The target is Cmr5, a bacterial protein associated with type III-B CRISPR systems, and the binder is a 112-residue nanobody. All structures and outcomes here are computed, so read every effect on binding as a prediction, not a measurement.

Target sequence: MFCPLQPREPVVNAKSPPKQTWEQQRAKHAWDTVSKLTGDKERKEFGTQAKKLPVRILTSGLGPSLAFLRAKKYAPELSKALNDWIKECAWAKRATETSGADADLMQKIIHGDAEFLRLATDECMAYLQWLVRFAEAADLVDTE

Starting design: EVQLVESGGGLVQAGGSLRLSCVASGITISNRMLAWYRQPPGNERDWVATIADKYSVYADSVKGRFTVSRDNAKNTLYLQMNSLEPEDTATYYCWDFDDEIWGQGTLVTVSS

Predicted starting complex, target first:
Amino acid sequence: MFCPLQPREPVVNAKSPPKQTWEQQRAKHAWDTVSKLTGDKERKEFGTQAKKLPVRILTSGLGPSLAFLRAKKYAPELSKALNDWIKECAWAKRATETSGADADLMQKIIHGDAEFLRLATDECMAYLQWLVRFAEAADLVDTE
Amino acid sequence: EVQLVESGGGLVQAGGSLRLSCVASGITISNRMLAWYRQPPGNERDWVATIADKYSVYADSVKGRFTVSRDNAKNTLYLQMNSLEPEDTATYYCWDFDDEIWGQGTLVTVSS
Repeated sequence: MFCPLQPREPVVNAKSPPKQTWEQQRAKHAWDTVSKLTGDKERKEFGTQAKKLPVRILTSGLGPSLAFLRAKKYAPELSKALNDWIKECAWAKRATETSGADADLMQKIIHGDAEFLRLATDECMAYLQWLVRFAEAADLVDTE
Repeated sequence: EVQLVESGGGLVQAGGSLRLSCVASGITISNRMLAWYRQPPGNERDWVATIADKYSVYADSVKGRFTVSRDNAKNTLYLQMNSLEPEDTATYYCWDFDDEIWGQGTLVTVSS
């Protein structure tokens, strides 16, 4: 499994811990996404869709789930966050050569092979775990 | 220079409580994304809890038992650990996502 800045998970075997792991990078990117959301309606829609999306992916697959969000115009920042995160992965950058430099995640799924779909699905699920954690925490915060 | 220093670790009986502190210098912690991690003996480092803005999130294994908080006046991050179990035995580290800096760690040992 690759991460955006360093495609390998570090091996911890020394007194000094390694630099930021890909799991930490997922968490940071997810928080940056959630913290930029403004407006109570947009935050609630993001949270609702983020909580539902893992089940949709497991039930219908990544591609159909993204198409559903696009068709309904639900939580555009959610689709953007997934797209932006996947673009930083080394294996996704290789797929850009076959799909065009500006291809978004859904285009890469449509034109990519089964390995791309598997890697993108696994990575989106791991990233969504962090988005859901932050979205759930945000549901408990007063809007004042 | 940014520095994080953990303290409050020690030996405690199962079911007991400890509060860990992480004192920051060279930064102001009030708007930072900060976390606690732990490394059990012979194992990889595991995420425990993160505080970002006014939100806190927890690993499933510690939900309901651990609380992360911060005191901006003391520039200190806390981890309140209740209902401790032997599986909580680890060296606990604080982490600053913004400057990508670890503390030195504090050892917590939970005896049965």

Residues are numbered sequentially along each chain, not by an antibody scheme. The nanobody sits against two helical stretches of the target, one bearing Gln24, Ala27, Lys28 and Trp31, the other Trp130, Arg133, Phe134, Ala137 and Ala138. The binder's Met33, in CDR1, touches both. CDR2 lies over the target's Trp31 and the second stretch, beside framework Trp47. CDR3 reaches the target's Gln24, Lys28 and loop residue Gln20, while framework Tyr37 hydrogen-bonds to Gln24. Each design mutates the running best, which at first is this starting design.

Problem. True or false: the Thr50Val+Tyr55Met+Trp95Leu variant is predicted to bind the target less tightly than the running best.

Solution. True, far less tightly, and it is dropped. In the starting binder, Thr50 of CDR2 rests on the target's Phe134, Tyr55 of CDR2 covers Trp31, Ala137, Ala138 and Val141, and Trp95 of CDR3 meets Gln20 and Gln24. The variant has no reliable pose. Losing two aromatic rings may remove too much surface, but the three mutations cannot be judged separately.

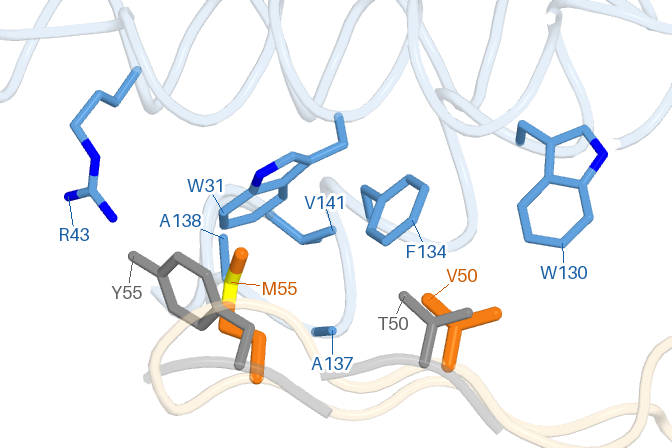
Tyr55Met and Thr50Val near the target's Trp31, Phe134 and Ala137, with old side chains in gray, new ones in orange and target residues in blue. The close-ups each come from a single predicted structure, whose polar contacts are dashed; the text follows the consensus of the predictions, so the two can differ.

Problem. Is the Thr50Asp+Asp53Ser+Tyr55Phe variant expected to bind the target worse?

Solution. Yes, much worse, so the starting design stays. No dependable pose emerges from these CDR2 changes. Asp50 brings a charge to a position facing the target's Phe134, Ser53 shortens a side chain that touched Trp31, and Phe55 lacks tyrosine's hydroxyl. Burying a carboxylate against a ring is a plausible cost, though it is not tested alone.

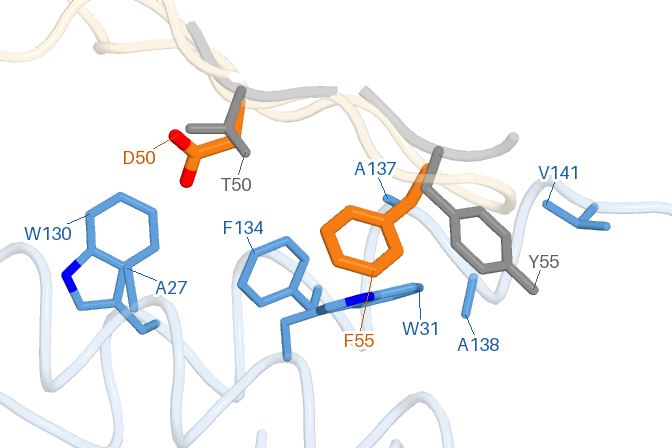
Tyr55Phe and Thr50Asp laid onto the earlier pose, near the target's Trp31, Trp130 and Phe134.

Problem. How would Met33Lys change the modeled interaction with the target?

Solution. It would weaken it greatly, and Met33 is kept. This methionine nestles among the target's Ala27, Lys28, Trp31 and Phe134, and with lysine the binder finds no convincing pose. A positive charge probably fits poorly in such greasy surroundings, especially beside the target's own lysine.

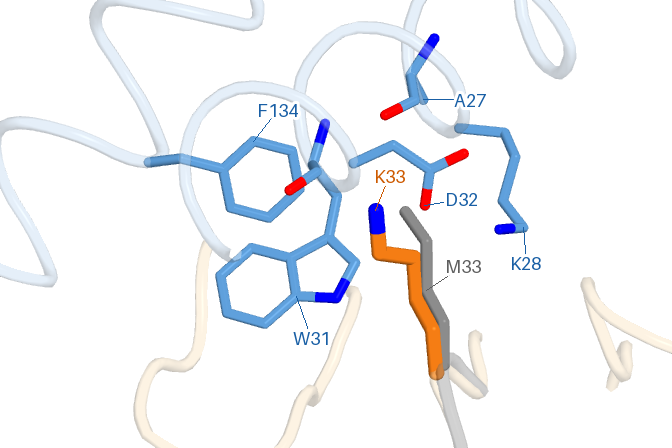
Met33Lys laid onto the earlier pose, among the target's Ala27, Lys28, Trp31 and Phe134.

Problem. Does Thr50Val+Ser56Arg do anything to predicted binding at all?

Solution. Yes, it strengthens it, and this becomes the running best. The binder's position 50 switches contact from the target's Phe134 to Trp130, and Met33 also loses touch with Phe134. Position 56 in CDR2 only grazes the target's Ala137, as serine or arginine. Trading threonine's hydroxyl for a methyl may suit the aromatic patch, but the gain belongs to the pair.

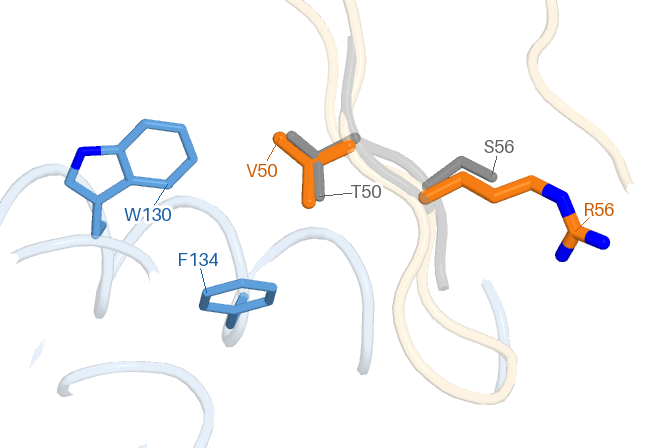
Thr50Val and Ser56Arg, shown with the target's Trp130 and Phe134.

Problem. How would modeled binding shift if the binder took on Glu100Ile?

Solution. It would probably strengthen, and Ile100 is carried forward. Both side chains at this CDR3 position lie against the target's Gln20, and the binder's Trp102 loses a hydrogen bond to the backbone of the target's Pro18. The contacts alone do not explain the gain. Perhaps an uncharged residue is easier to shield from water here.

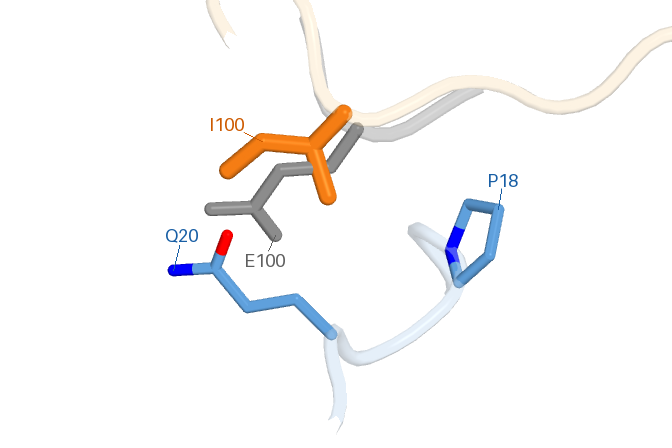
Glu100Ile beside the target's Pro18 and Gln20.

Problem. True or false: the Val57Ile+Asp98Glu variant is predicted to bind less tightly than the running best.

Solution. False; binding is roughly equal, and neither mutation is kept. In CDR2, Ile57 retains valine's contacts with the target's Arg133 and Phe134 and adds Trp130, while the binder's Tyr55 gains Phe134. In CDR3, Asp98's salt bridge to the target's Lys28 gives way to a glancing contact from the longer Glu98. The changes may offset each other, or both may matter little.

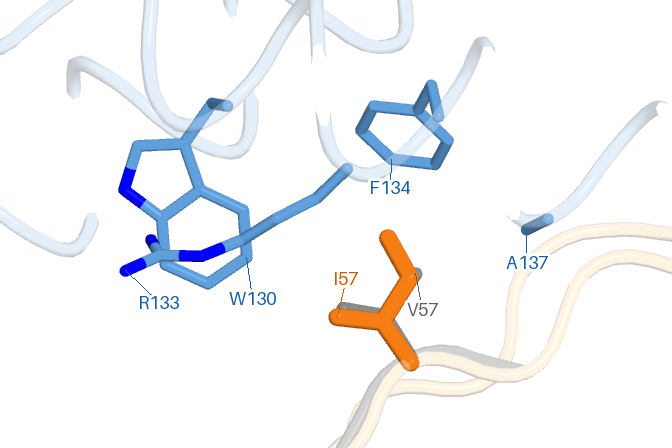
Val57Ile against the target's Trp130, Arg133 and Phe134.

Problem. Is the Val50Thr+Arg56Ala variant going to bind the target worse in the model?

Solution. Yes, worse, so Val50 and Arg56 stay. The binder's Thr50 returns from the target's Trp130 to Phe134, and Met33 regains Phe134. Ala56 hardly reaches the target's Ala137, just like arginine. This fits a preference for a nonpolar residue at 50, but both positions again change together, so arginine may contribute too.

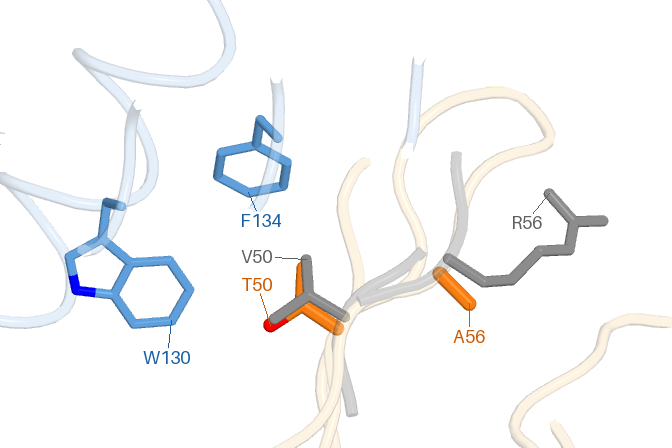
Val50Thr and Arg56Ala, shown with the target's Trp130 and Phe134.

Problem. How would Asp53Gly+Val57Thr change the predicted interaction?

Solution. It would weaken it sharply, and both are discarded. The binder adopts a different pose. Where its Asp53 leaned on the target's Trp31, glycine merely brushes Trp31 and Ala137. Thr57 makes no lasting contact, whereas valine lay on Arg133 and Phe134. Glycine may loosen CDR2 and threonine may be too polar for its spot; either could be responsible.

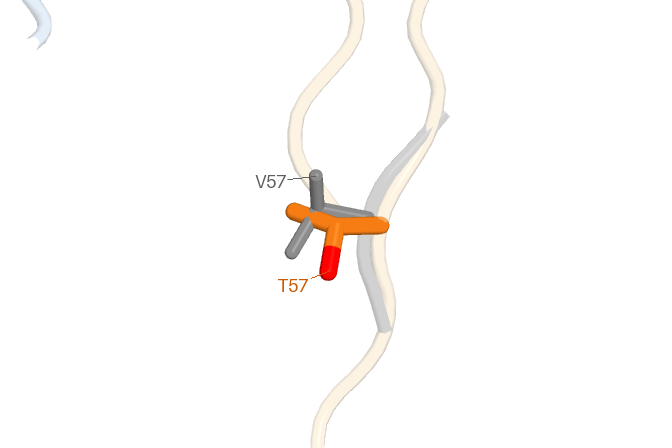
Val57Thr with the old binder laid onto the new pose, where no target residue is close enough to be drawn.

Problem. Does Tyr55Trp do anything to computed binding?

Solution. Yes, it weakens it greatly, and the running best stands. Tryptophan keeps tyrosine's contacts with the target's Trp31, Ala137, Ala138 and Val141 and adds Arg43, while the binder's Met33 regains Phe134. These contacts do not account for the loss. The larger ring may fit awkwardly, and touching more residues need not help.

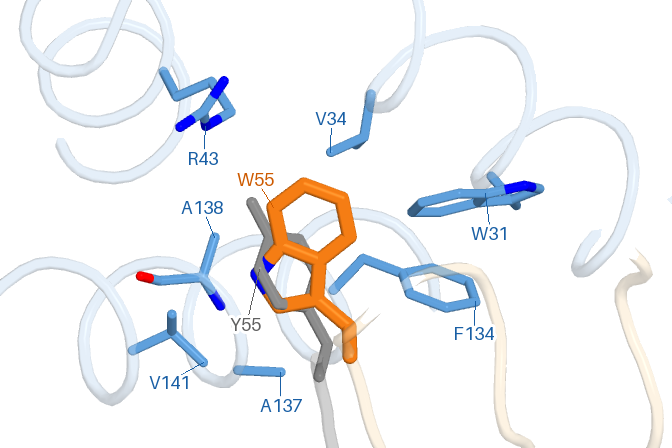
Tyr55Trp near the target's Trp31, Arg43, Ala137, Ala138 and Val141.

Problem. How would predicted binding shift if the binder took on Tyr55Leu?

Solution. It would probably not shift, so Tyr55 remains. Leucine covers the same target residues as tyrosine and also reaches Phe134. This largely nonpolar patch appears to need neither an aromatic ring nor a hydroxyl from the binder's position 55.

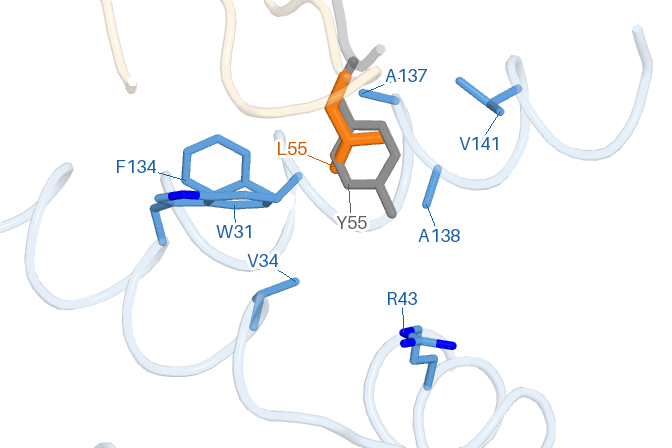
Tyr55Leu near the target's Trp31, Phe134, Ala137, Ala138 and Val141.

Problem. True or false: the Tyr55Ala+Phe97Trp+Asp99Glu variant is expected to bind less tightly than the running best.

Solution. False; it is predicted to bind more tightly, and all three are carried forward. Ala55 touches only the target's Trp31 and Ala137, while the binder's Met33 and Val50 both gain Phe134. In CDR3, Trp97 keeps phenylalanine's contacts with the target's Gln24 and Lys28, gives up Ala27, and hydrogen-bonds to the Gln24 backbone, which phenylalanine's ring cannot do. Position 99 stays clear of the target. The new bond and a closer seating of CDR2 are both possible reasons, neither isolated.

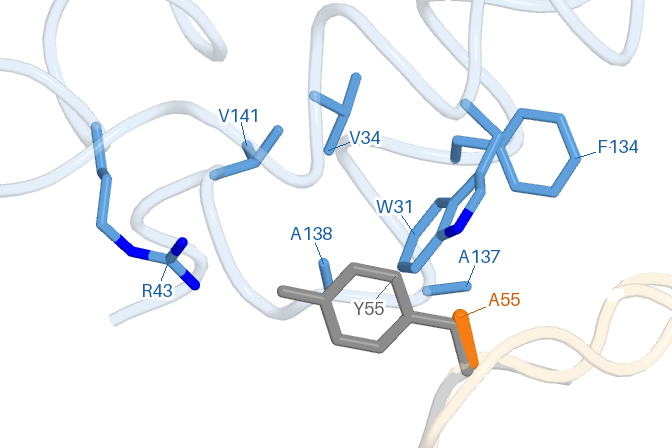
Tyr55Ala near the target's Trp31, Phe134 and Ala137.

Problem. Is the Ile100His variant predicted to bind the target worse?

Solution. No, about equally, and Ile100 stays. Histidine lies against the target's Gln20 as isoleucine does and adds a hydrogen bond to it. That bond may only repay the ones histidine gives up with water. The position seems to accept polar and nonpolar side chains alike, with glutamate's charge perhaps the earlier drawback.

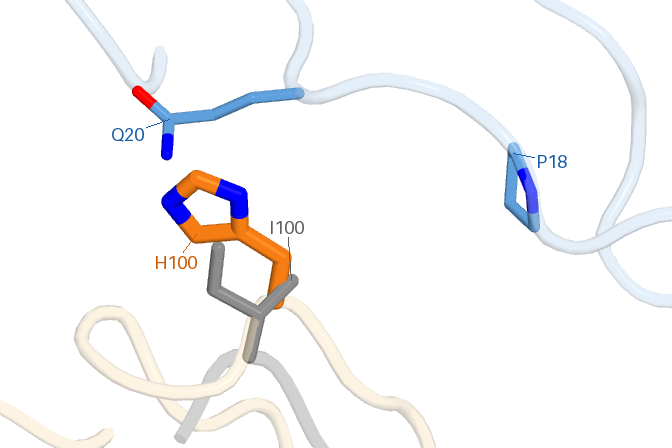
Ile100His beside the target's Pro18 and Gln20.

Problem. How would Val50Phe+Ala55Ile+Trp95Tyr change the modeled interaction?

Solution. It would weaken it considerably, and none is kept. Phe50 holds the target's Phe134 but trades Trp130 for Trp31, and Ile55 extends to Ala138 and Val141. Tyr95 stays on Gln24 and hydrogen-bonds to Gln20, where tryptophan simply rested. Meanwhile the binder's Met33 loses the target's Ala27 and Phe134, and Asp53 loses Trp31. Added bulk in CDR2 may displace these neighbors, though the smaller ring at 95 could also be at fault.

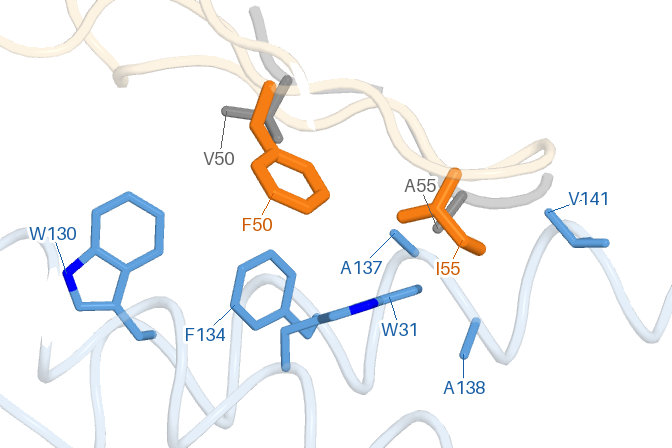
Ala55Ile and Val50Phe near the target's Trp31, Trp130, Phe134 and Ala137.

Problem. Does Val50Pro do anything to predicted binding at all?

Solution. Yes, it weakens it severely, so valine stays. The binder's Val50 sits against the target's Trp130 and Phe134, whereas the proline variant yields no trustworthy pose. Proline is nonpolar too, but it restricts the backbone and lacks an amide hydrogen, so it probably distorts the strand leading into CDR2.

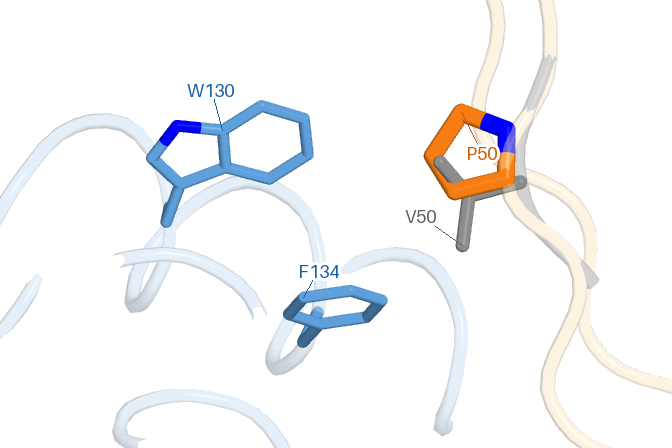
Val50Pro laid onto the earlier pose, beside the target's Trp130 and Phe134.

Problem. How would computed binding shift if the binder took on Trp95Leu?

Solution. It would likely weaken a great deal, and Trp95 is retained. Tryptophan spans the target's Gln20 and Gln24, while leucine scarcely reaches Gln24. The binder's Trp97 also shifts, gaining the target's Ala27 but losing Lys28 and its hydrogen bond to the Gln24 backbone. The broad ring at 95 seems both to supply contact and to position its neighbor. This mutation may also explain the first design's poor showing.

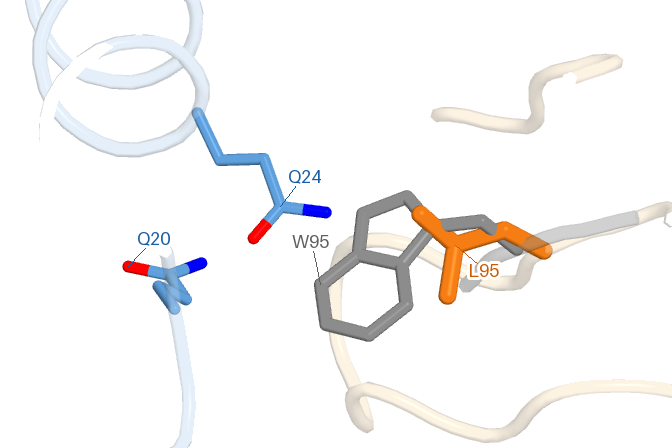
Trp95Leu beside the target's Gln20 and Gln24.

The best design overall carries Thr50Val+Tyr55Ala+Ser56Arg+Phe97Trp+Asp99Glu+Glu100Ile. It is predicted to bind far better than the starting design, with a confidently modeled interface.

Final design: EVQLVESGGGLVQAGGSLRLSCVASGITISNRMLAWYRQPPGNERDWVAVIADKARVYADSVKGRFTVSRDNAKNTLYLQMNSLEPEDTATYYCWDWDEIIWGQGTLVTVSS

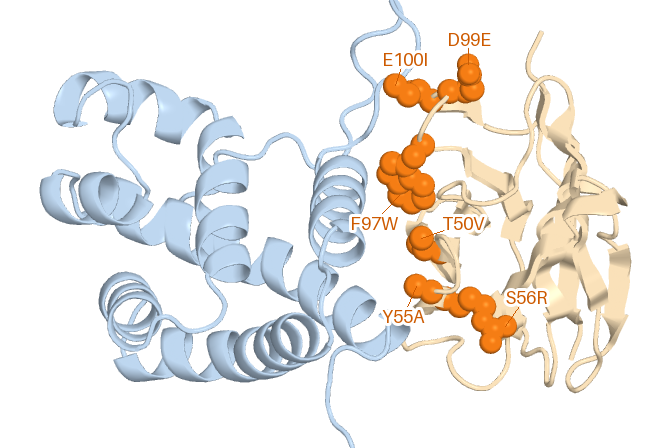
The whole final complex, with the target in pale blue, the binder in pale orange and side chains that differ from the start as orange spheres.

For this target, the predictions favor compact, nonpolar side chains against the aromatic patch of Trp31, Trp130 and Phe134. On the binder, that means Met33, Val50 and Val57, alongside Trp47, Ala52 and Asp53. Position 55 needs no ring: leucine matches tyrosine, and alanine serves in the best design. Around the target's Gln24, they favor broad aromatic residues, above all Trp95, accompanied by the hydrogen-bonding Tyr37 and Trp97. Against the target's Gln20, isoleucine or histidine at 100 is preferred to glutamate.

The predictions argue against lysine at 33, proline at 50, tryptophan at 55 and leucine at 95. Aspartate or phenylalanine at 50, glycine or serine at 53, threonine at 57 and tyrosine at 95 also call for caution, though they fare poorly only in combinations. An extra contact or hydrogen bond does not by itself promise tighter predicted binding.